The target is an ATP-grasp domain-containing protein from the Streptomyces griseus group: MTVLAALLRDSRISWLCGVDALFAAENKLVQYRAAEAIGLRVPATFVCADPDYLAAELGEPFVIKPLGPGNFTDGDGVDRVVHTQAVTAQDLAGADLLGAPFLAQKMLTARSHLRVVTVQERAWAAELNADGLPLDWRRAARAHGSFVRSSRWDSVEQDAVRLAQHLQTGFTCQDWIVDSAGPAFVDLNPGGQWLFLPDNMAAQIADSLASWLRGS

The starting binder is a 124-residue nanobody (VHH): QVQLQESGGGLVQAGESLRLSCAASGGTSSIRRMGWFRQAPGKEREFVASINWVTGSTYAMDFVKGRFTISRDNSKNTLYLQMNSLKPEDTAVYYCAARRPSLADSLYGYEIYWGQGTQVTVSS

Residues are numbered sequentially along each chain, not by an antibody scheme. The site has two parts. Target residues 29 to 47 form a helix, a loop and a strand, which meet CDR1, CDR3 and part of CDR2. A second target helix, bearing D159 and R162, joins the loops around W153 and A181 in facing CDR2 and the framework. All structures and binding changes here are computed, not measured.

Step 1 is R32->F + L107->M. In CDR1, R32 hydrogen-bonds to the backbone of target E36 and rests on G39, while L107 in CDR3 lies against target F46. After these mutations, the binder is predicted to bind far more loosely. The model cannot place it reliably, and neither mutation can be blamed alone.

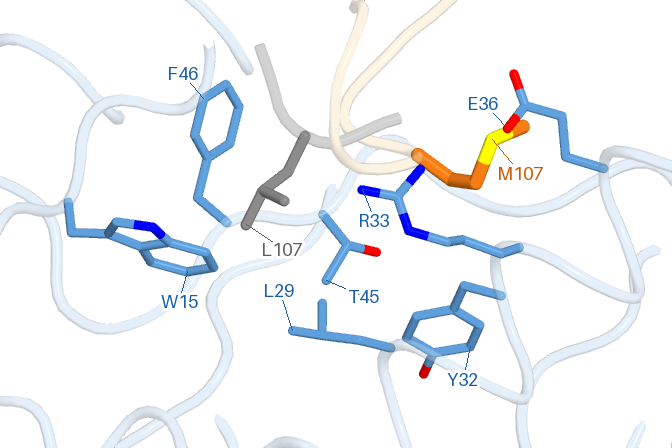
L107->M is overlaid on the earlier pose near target L29, R33 and F46, with the old side chain gray, the new one orange and target residues blue. Each close-up shows one of several predicted models, with close polar atoms joined by dashes; the discussion ignores those that don't recur across predictions.

Step 2 is Y59->D. This CDR2 tyrosine lies against target W153, G182 and P183. Its replacement sharply reduces predicted binding relative to the running best. No dependable pose emerges, but aspartate plausibly gives up the ring's packing and puts a charge on a largely nonpolar patch.

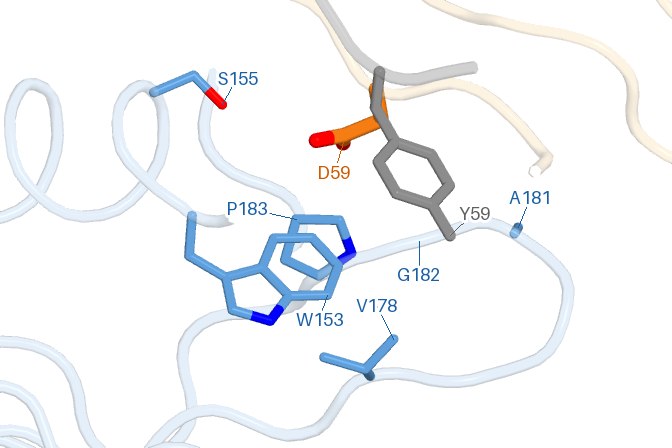
Y59->D is overlaid on the earlier pose beside target W153, G182 and P183.

Step 3 is R32->P, changing the arginine that contacts target E36 and G39. Computationally, this binder compares very unfavorably with the running best. Its position on the target is uncertain. Proline cannot donate the hydrogen bond to the target backbone and may also reshape CDR1.

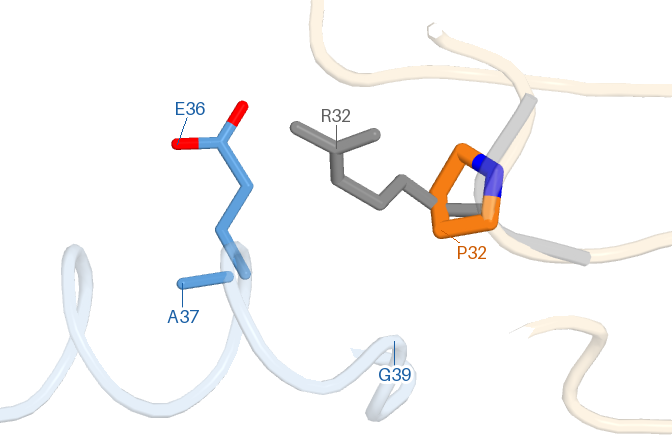
R32->P is overlaid on the earlier pose near target E36, A37 and G39.

Step 4 is R32->Y, at the same contact with target E36 and G39. Predicted binding strength is far lower than for the running best, and no reliable complex results. A rigid ring may be unable to reach the backbone at the helix end as a flexible arginine does.

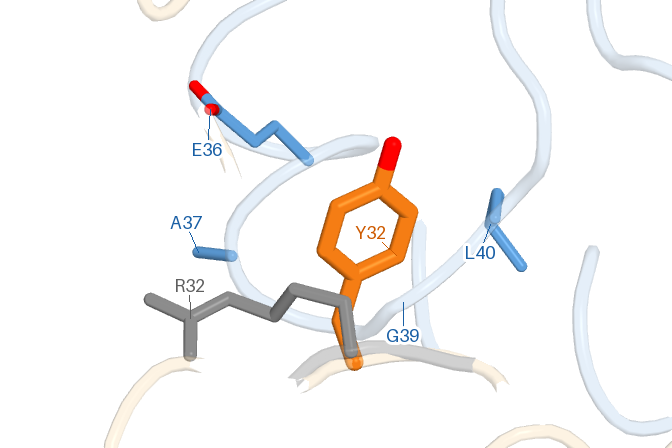
R32->Y is overlaid on the earlier pose near target E36, G39 and L40.

Step 5 is N52->Q. In CDR2, N52 sits on target G39 and hydrogen-bonds to the backbone of I38 and G39. After the mutation, the binder is expected to bind much more loosely. There is no trustworthy pose to inspect, but the amide is retained, so the extra methylene probably pushes it out of register with those backbone groups.

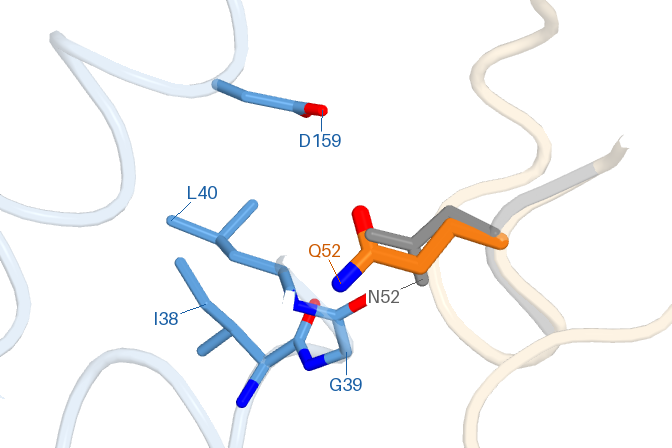
N52->Q is overlaid on the earlier pose beside target I38, G39 and D159.

Step 6 is L107->I, at the leucine touching target F46. Relative to the running best, this does essentially nothing to predicted binding, and it is not kept. I107 touches target L29 and V47 instead, while binder R99 loses its contacts with target L40 and R41. The exchange of nonpolar contacts seems to come out about even.

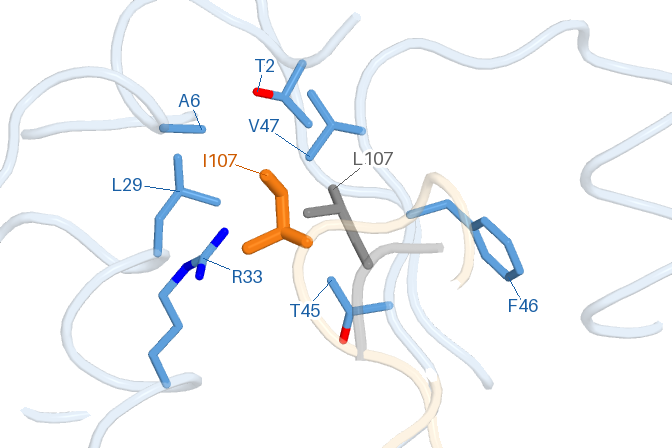
L107->I is shown with target L29, F46 and V47.

Step 7 is Y59->T, replacing the ring that rests on target W153, G182 and P183. In the computation, this binder compares very poorly with the running best and has no well-defined pose. Threonine is neutral, which suggests that losing the large ring is costly even without an added charge.

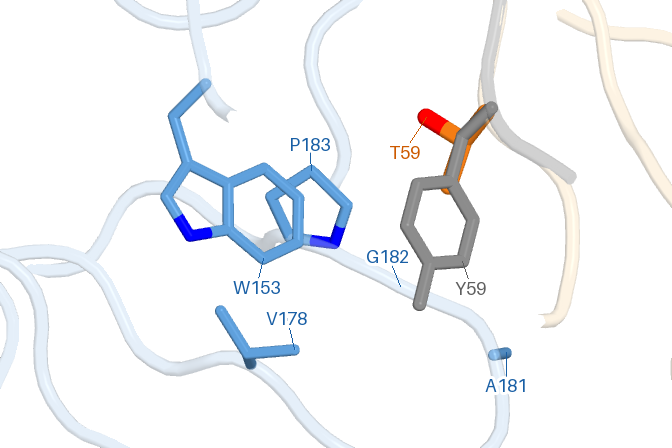
Y59->T is overlaid on the earlier pose near target W153, G182 and P183.

Step 8 is L107->R + Y108->W. L107 touches target F46, and its CDR3 neighbor Y108 lies along target L29, Y32 and R33. Predicted binding strength is far higher than for the running best, so both mutations are carried forward.

R107 keeps the contact with target F46 and adds a salt bridge to target E57, as suits a long aliphatic chain with a charged tip. W108 keeps the helix contacts, reaches target T45 and V47, and pairs its backbone with that of T45. Binder G109 and Y110 gain hydrogen bonds to target E36, while binder R32 and R99 lose theirs to the target backbone. CDR3 appears better seated, though this step alone cannot separate the two mutations.

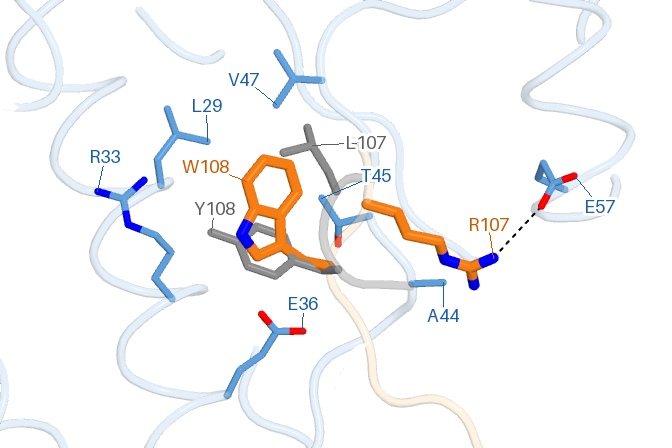
L107->R + Y108->W is shown with target L29, R33, T45, V47 and E57.

Step 9 is S57->T, at a CDR2 serine that hydrogen-bonds to target D159. After this mutation, the binder is predicted to bind tighter and becomes the running best. T57 keeps that bond and also fits against target S155, Q158 and D159, while binder S106 gains a backbone hydrogen bond with target V47. The added methyl likely improves packing on the helix without sacrificing the hydroxyl.

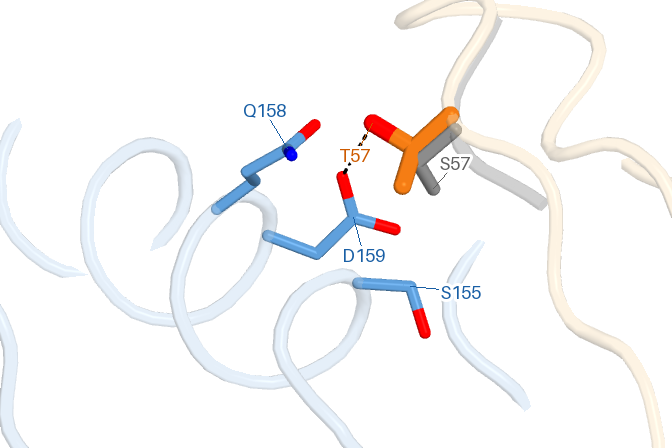
S57->T is shown with target S155, Q158 and D159.

Step 10 is S102->V, at a CDR3 serine that only grazes target R33 and E36. The effect on computed binding, relative to the running best, is a large reduction. V102 makes no lasting target contact. Binder F47 loses its backbone bond with target S180 and binder M61 leaves target W153, although binder R32, T57 and Y110 gain hydrogen bonds. These shifts do not clearly explain the loss; a branched residue may disturb the shape of CDR3.

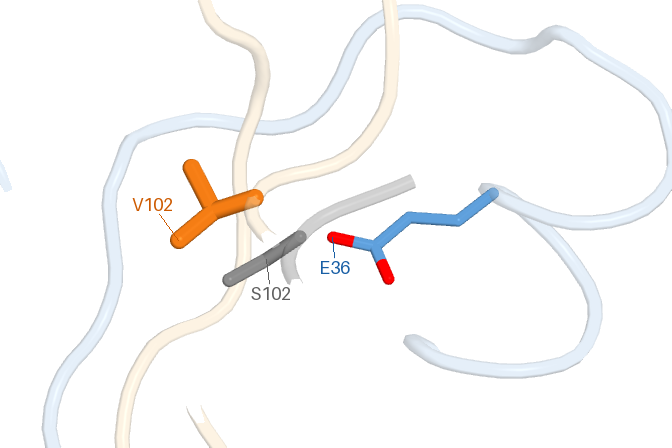
S102->V is shown with target E36.

Step 11 is W108->Y, restoring the original residue. W108 touches target L29, Y32, R33, E36, T45 and V47, with a backbone bond to T45. Computationally, the tyrosine variant compares favorably with the running best and replaces it.

Y108 gives up target E36 and V47 but keeps the rest. Binder R33 loses a salt bridge with target D159 and settles on target G39 and R41, binder V54 reaches target G39, and binder S106 loses its bond to target V47. The smaller ring may let the other loops sit better. Tryptophan is evidently dispensable, which points to R107 as the likelier source of the gain in step 8.

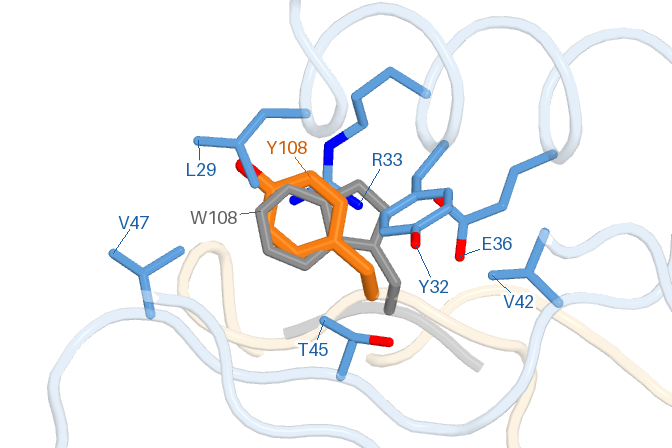
W108->Y is shown with target L29, Y32, R33 and T45.

Step 12 is Y108->R. The tyrosine lies on target L29, Y32, R33 and T45 and shares a backbone bond with T45. Modelled binding strength is much lower than for the running best. R108 abandons these contacts for a salt bridge with target E57, and CDR2 loses contacts with target G39 and Q158. The ion pair and new hydrogen bonds from binder T58 and R99 apparently cannot replace a ring seated between helix and strand.

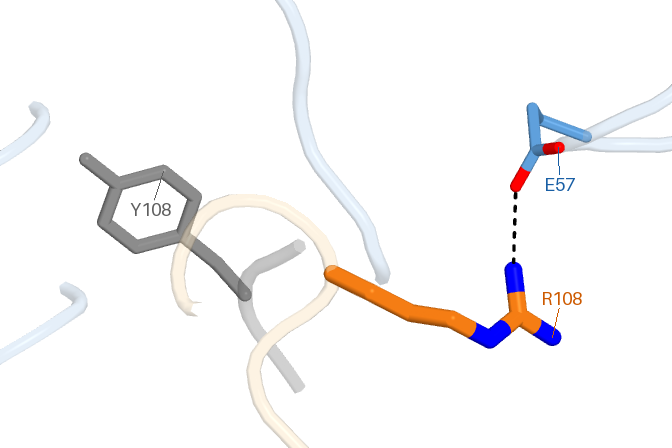
Y108->R is shown with target E57, the old binder overlaid on the new pose.

Step 13 is T57->R. The threonine fits against target S155, Q158 and D159 and now hydrogen-bonds to both D159 and R162. After the mutation, the binder is predicted to bind far more loosely, and its placement is unresolved. Arginine is probably too long for a spot that accepts serine and threonine, and target R162 may repel it.

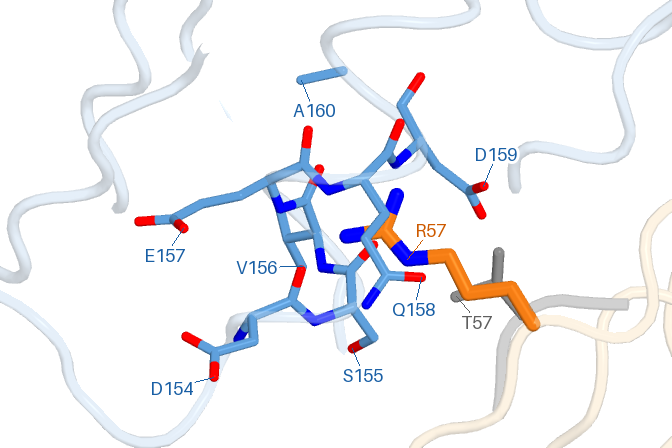
T57->R is overlaid on the earlier pose beside target S155, Q158 and D159.

Step 14 is T55->D + D105->E. In CDR2, T55 hydrogen-bonds to target D159 and touches R162, while in CDR3 the backbone of D105 bonds to target R33. The pair greatly reduces predicted binding relative to the running best, leaving no credible pose. Repulsion between binder D55 and target D159 is plausible, but neither mutation is tested alone.

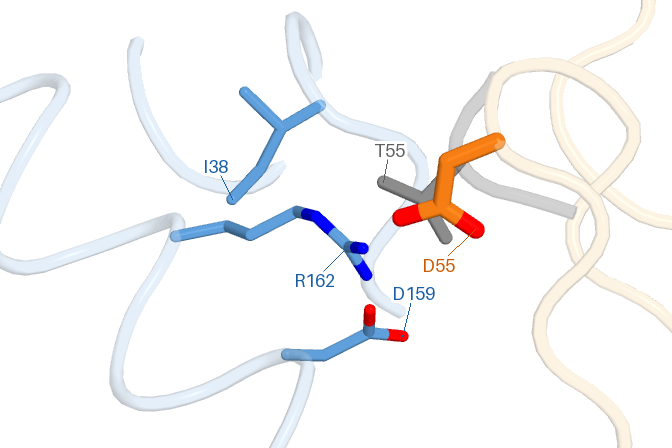
T55->D is overlaid on the earlier pose near target I38, D159 and R162.

Step 15 is Y59->D again, now where the tyrosine touches target W153, S155, V156, D159 and P183 and hydrogen-bonds to D159. Computationally, the variant fares far worse than the running best and cannot be placed with confidence. Aspartate would probably leave the ring's space empty and bring a like charge toward target D159.

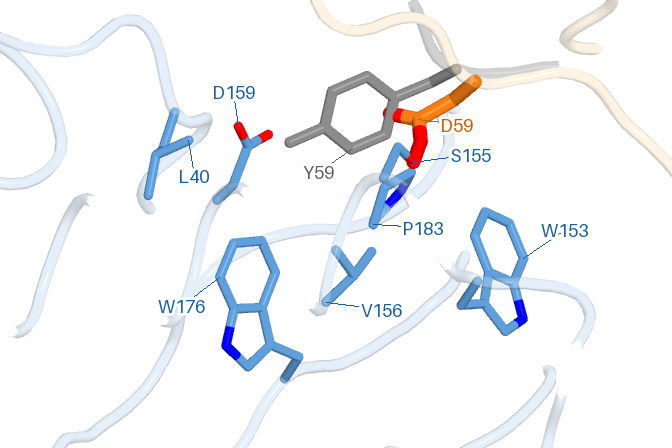
Y59->D is shown with target W153, S155, V156, D159 and P183.

Step 16 is R107->N + Y108->F. R107 rests on target F46 and bonds through its backbone to target R33, while Y108 contacts target L29, Y32, R33 and T45. Predicted binding strength falls far below that of the running best. N107 only brushes the target strand. F108 keeps target Y32, R33 and the T45 backbone bond but loses L29, and binder N52 and G109 lose hydrogen bonds to target G39 and E36, respectively. The shorter residue at 107 may loosen CDR3, though the missing hydroxyl at 108 could also matter.

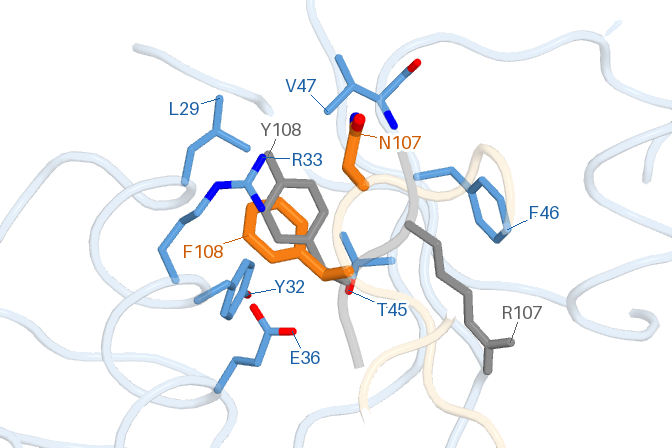
R107->N + Y108->F is shown with target L29, Y32, R33, T45 and F46.

Step 17 is Y59->L + G109->F. Y59 sits among target W153, S155, V156 and P183 and bonds to D159, while the backbone of G109 in CDR3 bonds to target E36. After these mutations, the binder is expected to bind much more loosely, and the model finds no convincing arrangement. Leucine lacks the ring and hydroxyl, and phenylalanine may crowd the target helix, so either could be responsible.

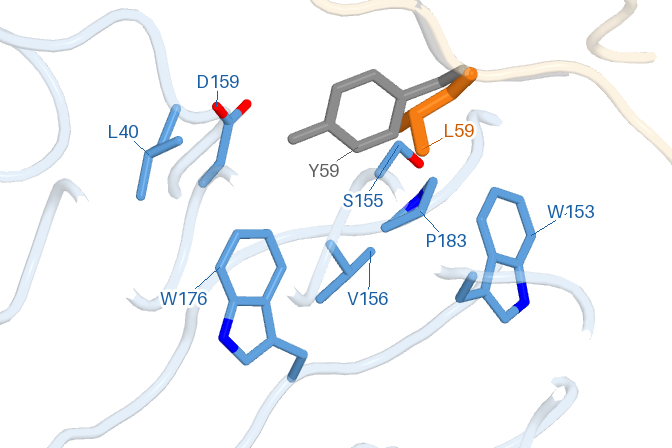
Y59->L is overlaid on the earlier pose beside target W153, V156, D159 and P183.

The best design overall carries S57->T + L107->R, has a confidently modelled interface and is predicted to bind far better than the start: QVQLQESGGGLVQAGESLRLSCAASGGTSSIRRMGWFRQAPGKEREFVASINWVTGTTYAMDFVKGRFTISRDNSKNTLYLQMNSLKPEDTAVYYCAARRPSLADSRYGYEIYWGQGTQVTVSS

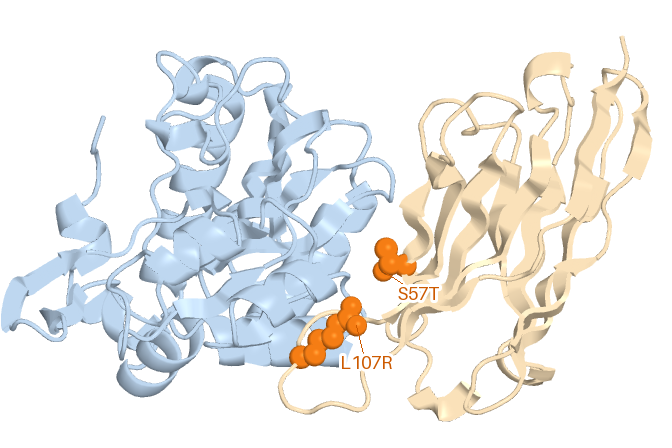
The final complex is shown with the target pale blue, the binder pale orange and the side chains from S57->T + L107->R as orange spheres.

The predictions favor a binder that holds both parts of the site. In CDR2, they favor compact polar side chains: asparagine at 52 for the backbone of target I38 and G39, and threonine at 55 and 57 for target D159 and R162. Position 59 is best left as tyrosine, with its ring against target W153 and P183 and a hydrogen bond to D159. Framework F47 and D62 support this side at target A181 and R152, although neither is varied.

In CDR3, the predictions favor arginine at 107, lying against target F46. Its salt bridge to target E57 is absent from the final model, so its length may matter as much as its charge. At 108, tyrosine is preferred over tryptophan for the surface formed by target L29, Y32, R33 and T45, with binder G109 and Y110 holding target E36.

The mutations to avoid, by these predictions, are a longer amide at 52, arginine at 57 or 108, small or acidic residues at 59, valine at 102 and, at least in the starting design, proline or tyrosine at 32. Aspartate at 55, asparagine at 107 and phenylalanine at 109 are also suspect, but each is seen only alongside another mutation.